# Fitting a nanobody to a bacterial PqqD family protein

The surface covered by this nanobody was a patch of strands on a bacterial PqqD family protein, bordered by loops and helices. It offered methionines, histidines and aromatic rings to pack against, along with several acidic side chains. All the structures and binding outcomes that follow were computed by a predictive model, and none was measured at the bench.

The target sequence: MDEKYFSRKACWHTMEGQLVVHDSFSEHAPRMITMEPWYAVVFMSADGEHTVGDFVIQMAAQYEAGEPAGLREQIHEIMGTLIEEGILRLHEEPEPLPTYFAEEYFEQDAEIRNQQMQADGLID

The starting nanobody: DVQLVESGGGLVQPGGSLRLSCVASGFTLSSYRMGWVRQAPGKGLEWVSEIYTDGSIKYADSVKGRFAISRDNAKNTLYLQMNRLKPEDTAVYYCARGEPRLPGAFYAGQGTQVTVSS

Predicted complex (target, then binder):
Amino acid sequence: MDEKYFSRKACWHTMEGQLVVHDSFSEHAPRMITMEPWYAVVFMSADGEHTVGDFVIQMAAQYEAGEPAGLREQIHEIMGTLIEEGILRLHEEPEPLPTYFAEEYFEQDAEIRNQQMQADGLID
Amino acid sequence: DVQLVESGGGLVQPGGSLRLSCVASGFTLSSYRMGWVRQAPGKGLEWVSEIYTDGSIKYADSVKGRFAISRDNAKNTLYLQMNRLKPEDTAVYYCARGEPRLPGAFYAGQGTQVTVSS
């Protein structure tokens, strides 16, 4: 998975510094999801323009002693869970996020969002 | 078993009011973030209001000042008071529980239909 790019596929907003994910499109939708800090870091880093390997390197650089044992495996496990939940996806080429996944949900115009999602084939 | 049962929808004239209820079973409602989401005909899901465990509340701009979310912990029930209803509020309304741990469970009820029409 390290050579693949990763993107979030859910809307989100913050409230009192906490990430809240709006799952509108998975087979389990509608869900409002809150996450443990590591899951939230991965979800918010999923901008479609970095590979999984780039993210692991970036995270490893936060440690003075170098990459901790098991860091890559922990990140892969988190990503696997988010993919299974239907709120993250992997892809072969860089893809910028659409505005409706890039920006805070409650700051978006609902008509523009629906039109963009409809044009992208995400909703009818 | 976790269940959410929405009720209180119906047909109402523009400018009217409705109060939606969501009865929770299988969990303590006040221990979770809760919200209301709606789906208008031919449109995507719109998240309209949320209430946090500490009582903090969020509204979509489309409903601010007209809708009020609340809960009754003794009845394990979430409410949405909807005032000054407009035709664009016509939708199926669902309540949703905030999932604090992944993998999450599926909690969709049948929803309750609100129709705002002359």
């Amino acid at each position: 998975m390290d050579e693949k790019y990763f993107s979030r596929k859910a809307c989100w907003h913050t409230m009192e510094g906490q990430l809240v994910v709006h799952d509108s499109f998975s087979e389990h939708a509608p869900r409002m999801i809150t996450m443990e800090p590591w899951y939230a870091v991965v979800f918010m880093s999923a901008d479609g323009e970095h590979t999984v390997g780039d993210f692991v390197i970036q995270m490893a650089a936060q440690y003075e002693a170098g990459e901790p044992a098991g860091l890559r495996e922990q990140i892969h496990e988190i990503m696997g869970t988010l993919i299974e939940e239907g709120i993250l996806r992997l892809h072969e080429e860089p893809e910028p996020l659409p505005t409706y996944f890039a920006e805070e949900y409650f700051e978006q115009d609902a008509e523009i969002r629906n039109q963009q999602m409809q044009a992208d084939g995400l909703i009818d | 078993d976790v269940q959410l049962v929405e009720s209180g929808g119906g047909l109402v004239q523009p400018g009217g009011s409705l109060r939606l209820s969501c009865v929770a079973s299988g969990f303590t409602l006040s221990s979770y973030r809760m919200g209301w989401v709606r789906q208008a005909p031919g449109k995507g899901l719109e998240w309209v209001s949320e209430i946090y465990t500490d009582g903090s509340i969020k509204y979509a701009d489309s409903v601010k000042g007209r809708f009020a979310i609340s809960r009754d912990n003794a009845k394990n029930t979430l409410y949405l008071q909807m005032n000054r209803l407009k035709p664009e509020d016509t939708a199926v309304y669902y309540c949703a529980r905030g999932e604090p741990r992944l993998p999450g469970a599926f909690y969709a009820g049948q929803g309750t239909q609100v129709t705002v029409s002359s």

Residues are numbered sequentially along each chain, without an antibody numbering scheme. At the outset, the binder's Trp47 lay against target His22, Pro30, Arg31, Met32 and Tyr105. Binder Glu50 hydrogen-bonded to target His13 and His22, while the backbone of binder Glu99 paired with that of target Met32 and Thr34. Each round tried one replacement, chosen by a script, on the running best.

## Round 1: Tyr52 to Ala

Changing the binder's Tyr52 to Ala was predicted to be helpful, and it gave a new running best. The tyrosine had rested against target Met15, and alanine still did, while binder Arg33 lost a hydrogen bond to target Thr34. These contacts did not explain the gain, though the large ring may have been an awkward fit.

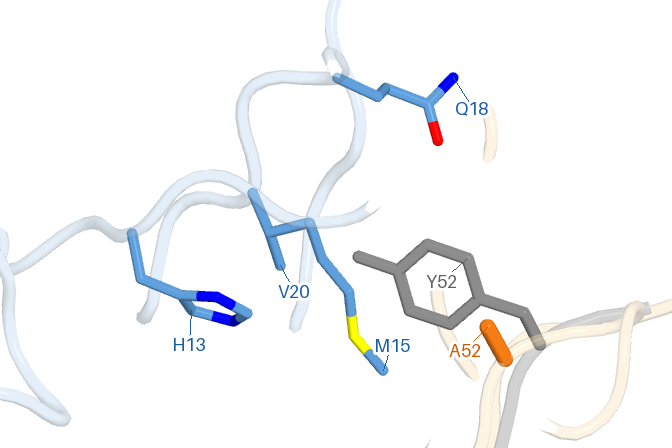
Binder Tyr52 to Ala, with the old side chain in gray, the new one in orange, and target His13, Met15, Gln18 and Val20 in blue. Throughout, dashed lines are the polar contacts of just the one model drawn; the discussion ignores those that don't recur across predictions.

## Round 2: Ala52 to Pro

At the same binder position, Ala52 to Pro was predicted to be very harmful. Both residues touched target Met15, so the cause may have lain in the backbone, which proline constrains and deprives of an amide hydrogen. Alanine stayed.

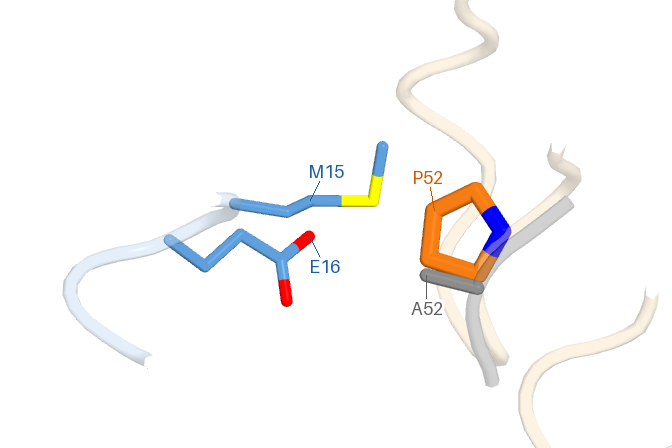
Binder Ala52 to Pro, beside target Met15 and Glu16.

## Round 3: Pro103 to Arg

The binder's Pro103 to Arg came out as helpful in the prediction and was carried forward. Proline had only grazed target Thr81 and Glu85. Arginine packed against both and formed salt bridges with Glu84 and Glu85 on that helix. Next door, binder Leu102 gained contact with target Leu82 and Ile87, although binder Phe106 left target Pro30.

A positive side chain suits an acidic surface, but this replacement also removed proline's constraint on the loop. This round alone could not separate the two effects.

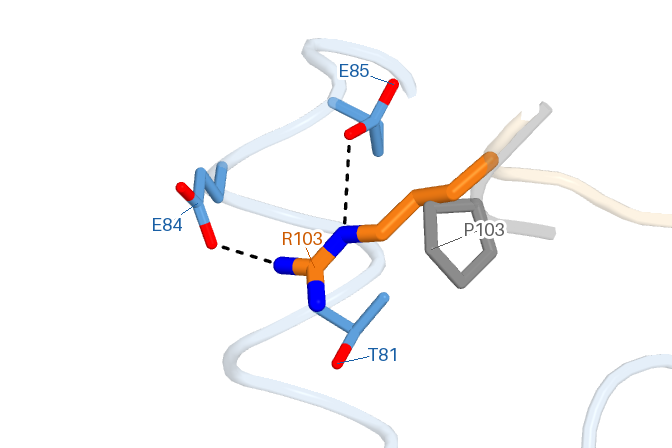
Binder Pro103 to Arg, with target Thr81, Glu84 and Glu85.

## Round 4: Lys58 to His

Binder Lys58 to His was predicted to be harmful, so lysine remained. Histidine kept the packing against target Met15 and Phe106, and binder Leu102 gained target Tyr39. However, the salt bridge from binder Glu46 to target Arg113 disappeared, as did the contacts of binder Ala52 with target Met15 and binder Asp54 with target Glu16. A short ring in place of a flexible chain may have shifted how the binder sat.

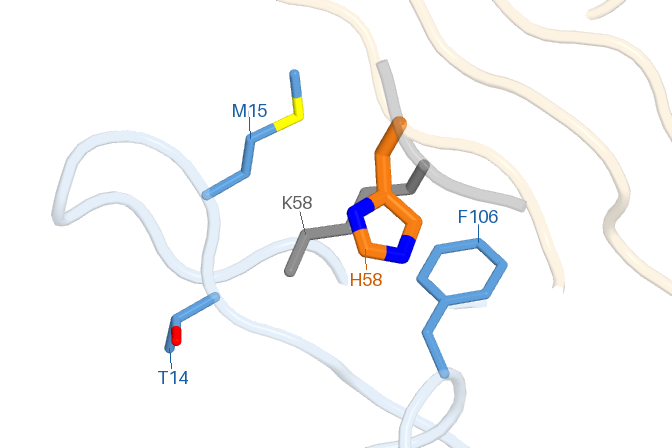
Binder Lys58 to His, near target Thr14, Met15 and Phe106.

## Round 5: Lys58 to Phe

A different ring, binder Lys58 to Phe, was strongly harmful in the model and was dropped. Phenylalanine touched target Met15 and Phe106, as lysine had, and added His13. Binder Glu50 also packed against that histidine, while binder Asp54 lost target Glu16. Extra packing was evidently not enough, and both rings together suggested that this site preferred lysine's flexibility or charge.

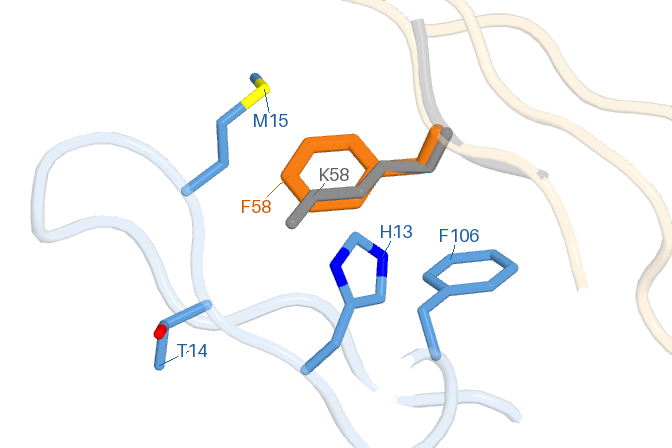
Binder Lys58 to Phe, among target His13, Thr14, Met15 and Phe106.

## Round 6: Ser56 to Tyr

The prediction for binder Ser56 to Tyr was severely harmful, and serine was retained. Serine had only brushed target Met15 and Glu16, whereas tyrosine lay against both. Binder Leu102 gained target Tyr39, but binder Ala52 and Asp54 lost their contacts with Met15 and Glu16, and binder Glu46 lost its salt bridge. The ring may have won its place by displacing its neighbours.

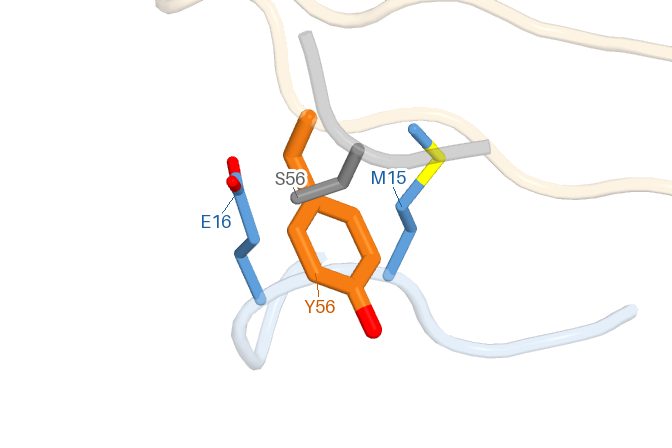
Binder Ser56 to Tyr, next to target Met15 and Glu16.

## Round 7: Arg33 to Tyr

Binder Arg33 to Tyr was predicted to be helpful and joined Ala52 and Arg103 in the running best. Arginine had hydrogen-bonded to target Gln18 and leaned on Val20 and Met32. Tyrosine instead hydrogen-bonded to the backbone of target Met15 and packed against Met15, Gln18, Val20 and Thr34. Binder Ser56 also settled against target Glu16.

Tyrosine plausibly suited these strands because it offered both a flat ring to cover side chains and a hydroxyl to meet exposed backbone.

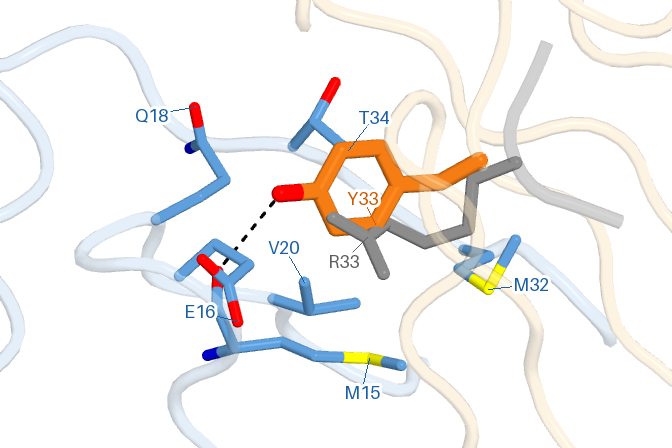
Binder Arg33 to Tyr, with target Met15, Glu16, Gln18, Val20, Met32 and Thr34.

## Round 8: Gly35 to Val

Taking binder Gly35 to Val was computed to be very harmful, and the running best stood. Glycine had made only glancing contact with target Met32. With valine, the model could not place the binder reliably, leaving no new contacts to interpret. There may simply have been no room for a branched side chain.

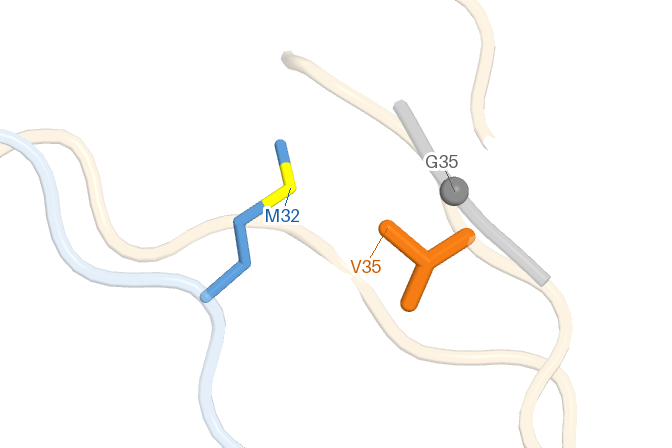
Binder Gly35 to Val, shown with target Met32.

## Round 9: Phe106 to Arg

The binder's own Phe106 to Arg was predicted to be harmless, with no real gain, and was not adopted. Phenylalanine had touched target Arg31 and Ile33, while arginine kept only Arg31. Elsewhere, binder Glu46 lost its salt bridge, binder Glu50 gained packing against target His13, and binder Asp61 was no longer close to the like-charged target Asp109. These changes may have roughly cancelled.

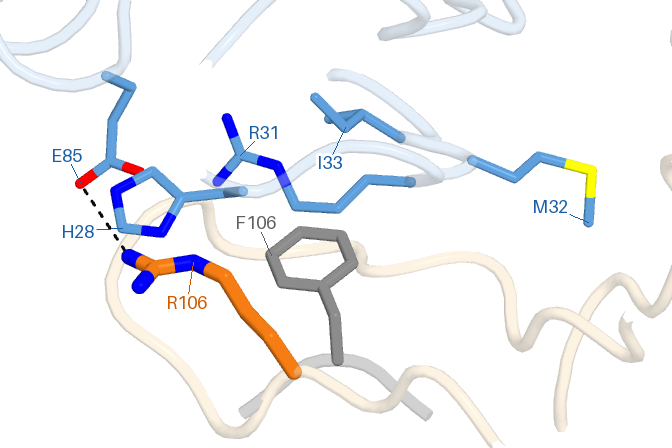
Binder Phe106 to Arg, near target His28, Arg31, Met32, Ile33 and Glu85.

## Round 10: Met34 to Val

Binder Met34 to Val made little predicted difference, so methionine stayed. Either residue scarcely reached target Met32. Around target Glu16, binder Tyr33 and Thr53 gained hydrogen bonds and binder Ala52 gained packing, while binder Ser56 let go. The glutamate seemed to have traded partners with no net benefit.

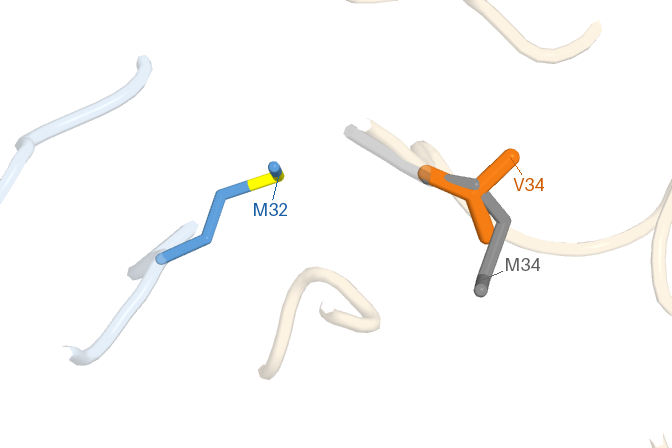
Binder Met34 to Val, alongside target Met32.

## Round 11: Arg103 to Tyr

In the model, binder Arg103 to Tyr was harmless but no improvement, and arginine was kept. In the running best, arginine packed against target Thr81 and Glu85 and formed a salt bridge with Glu84. Tyrosine engaged only Thr81, through packing and a hydrogen bond. Either that bond compensated, or the salt bridge had been worth little.

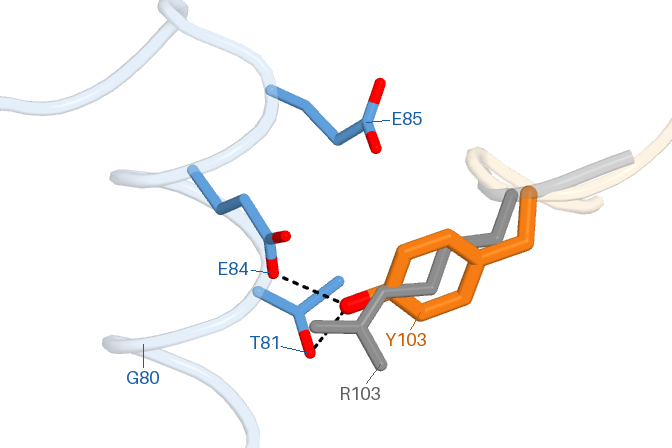
Binder Arg103 to Tyr, beside target Gly80, Thr81, Glu84 and Glu85.

## Round 12: Ser56 to Asn

Binder Ser56 to Asn was predicted to be neutral and left the running best unchanged. Asparagine hydrogen-bonded to target Glu16 and rested against it, just as serine did by this stage. Set beside the earlier tyrosine, which was tried before position 33 changed, this suggested a site suited to small polar residues.

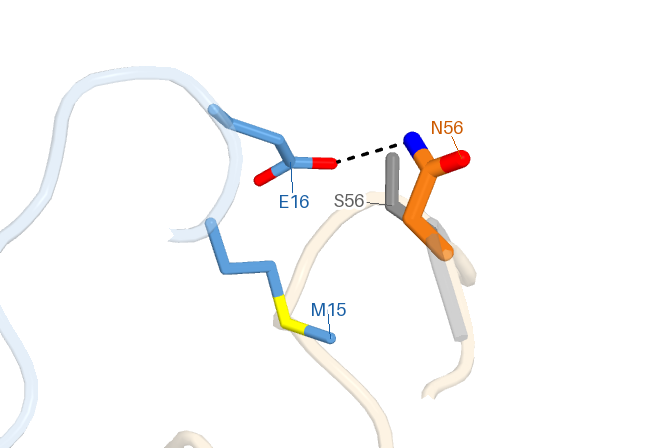
Binder Ser56 to Asn, with target Met15 and Glu16.

## Round 13: Arg103 to Ser

Shortening binder Arg103 to Ser was harmless by prediction, though it was not carried forward. Serine gave up the salt bridge to target Glu84 and the packing against Thr81, and it hardly reached Glu85. Since the design fared about the same, arginine's contacts probably contributed less than their appearance suggested.

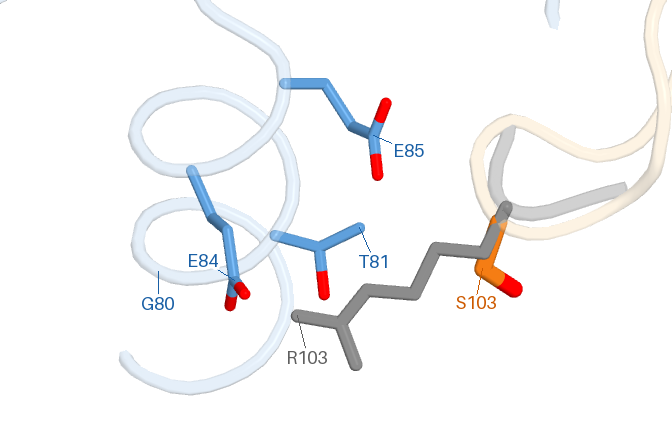
Binder Arg103 to Ser, near target Gly80, Thr81, Glu84 and Glu85.

## Round 14: Gly98 to Tyr

Binder Gly98 to Tyr was predicted to be highly harmful and was discarded. Glycine had skimmed target Met32 and Thr34, and tyrosine packed against both, plus Val20. Meanwhile, binder Tyr33 lost its bond to the target Met15 backbone and its contact with Thr34, bonding instead to Glu16 and Gln18. Binder Ala52 gained contact with target Glu16, and binder Ser56 lost its hydrogen bond there. The new ring appeared to compete for space that Tyr33 already used.

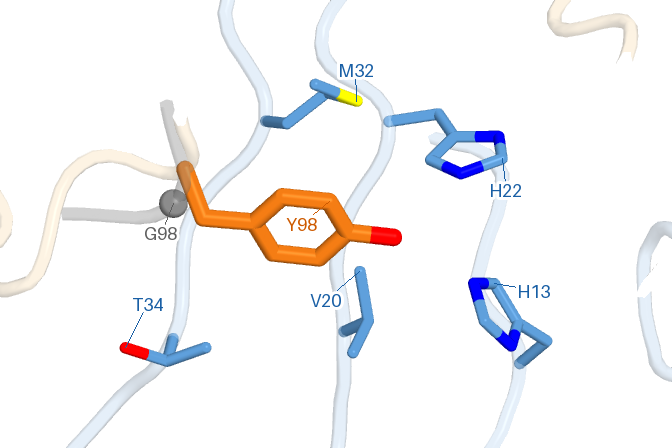
Binder Gly98 to Tyr, among target His13, Val20, His22, Met32 and Thr34.

## Round 15: Phe106 to Trp

Enlarging binder Phe106 to Trp left the prediction essentially level, and phenylalanine remained. Tryptophan kept the contact with target Arg31 and lost the one with Ile33, as arginine had. A larger aromatic surface apparently offered nothing extra here.

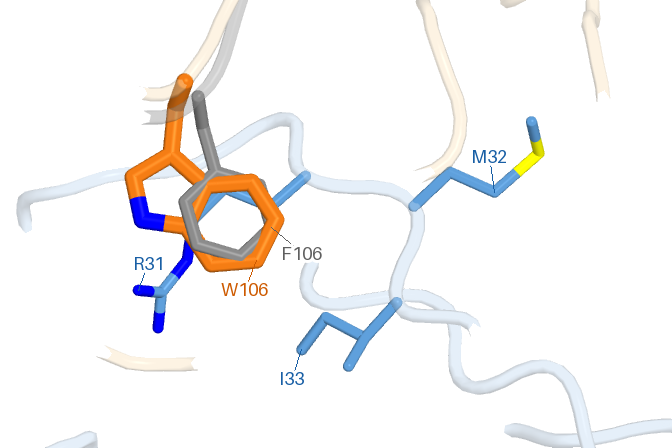
Binder Phe106 to Trp, beside target Arg31, Met32 and Ile33.

## Round 16: Gly98 to Trp

The computed effect of binder Gly98 to Trp was very harmful, so glycine was kept. Where glycine had lightly touched target Met32 and Thr34, tryptophan yielded no trustworthy arrangement of the complex. As with tyrosine, crowding was a likely cause, although the loop may also have needed glycine's backbone freedom.

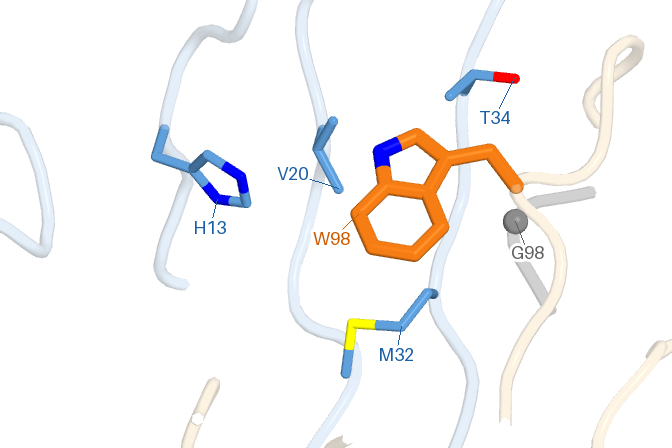
Binder Gly98 to Trp, shown with target His13, Val20, Met32 and Thr34.

## Round 17: Phe106 to Gln

Binder Phe106 to Gln was predicted to be harmless, without displacing the running best. Once again, contact with target Arg31 survived and contact with Ile33 did not. Aromatic, charged and neutral polar residues had now fared alike, suggesting that this position asked for little specific chemistry.

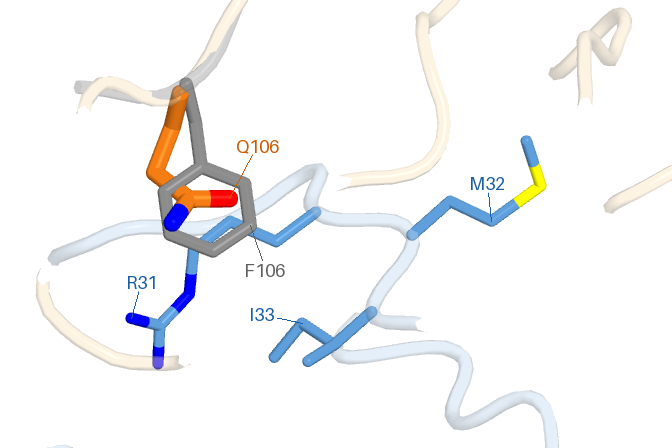
Binder Phe106 to Gln, next to target Arg31, Met32 and Ile33.

## Round 18: Arg103 to Ala

Trimming binder Arg103 to Ala had no appreciable predicted effect, and arginine stayed. Alanine lost the contacts with target Thr81 and Glu84 and only grazed Glu85. With tyrosine, serine and alanine all roughly matching arginine, the earlier gain at this position most plausibly came from removing proline, perhaps by letting binder Leu102 settle against the helix.

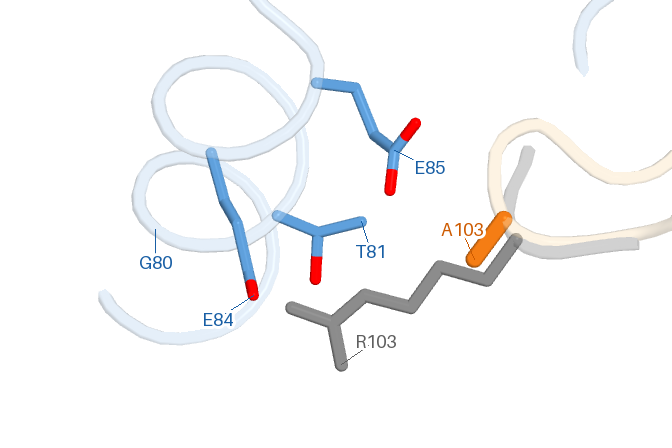
Binder Arg103 to Ala, with target Gly80, Thr81, Glu84 and Glu85.

## Tyr52 to Ala, Pro103 to Arg and Arg33 to Tyr together

The overall best design carried these three replacements. It was predicted to be far better than the starting nanobody, and its interface was modelled with confidence.

Its sequence: DVQLVESGGGLVQPGGSLRLSCVASGFTLSSYYMGWVRQAPGKGLEWVSEIATDGSIKYADSVKGRFAISRDNAKNTLYLQMNRLKPEDTAVYYCARGEPRLRGAFYAGQGTQVTVSS

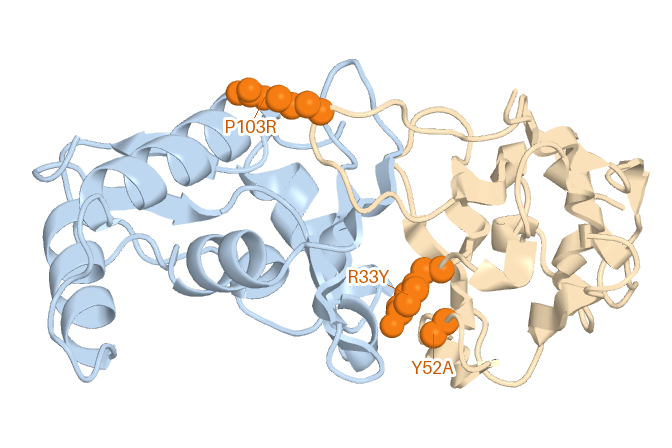
The whole final complex, with the target in pale blue, the binder in pale orange, and binder Tyr33, Ala52 and Arg103 as orange spheres.

## What this target wanted from a binder

The modelled interface rested on binder Trp47 and Glu50 around target His22 and Met32, on the backbone pairing of binder Glu99, and on binder Leu102 against target Ile33, Tyr39 and Leu82. These supplied a broad aromatic ring, a hydrogen-bond acceptor, a strand-like backbone and a hydrophobic side chain. None was replaced, so their importance was inferred from contacts alone.

Around target Met15 and Glu16, the predictions favored a binder with tyrosine at 33, alanine at 52, a small polar residue at 56 and lysine at 58. At binder position 103 they preferred every alternative tried to the original proline, with no evident need for charge, and at 106 they accepted varied side chains.

They argued against proline at binder position 52, against the aromatic rings tried at 52, 56 and 58, and against bulk in place of the glycines at 35 and 98. Added contacts often came with a worse prediction, and the designs that fared best appeared to leave room for the residues already in place.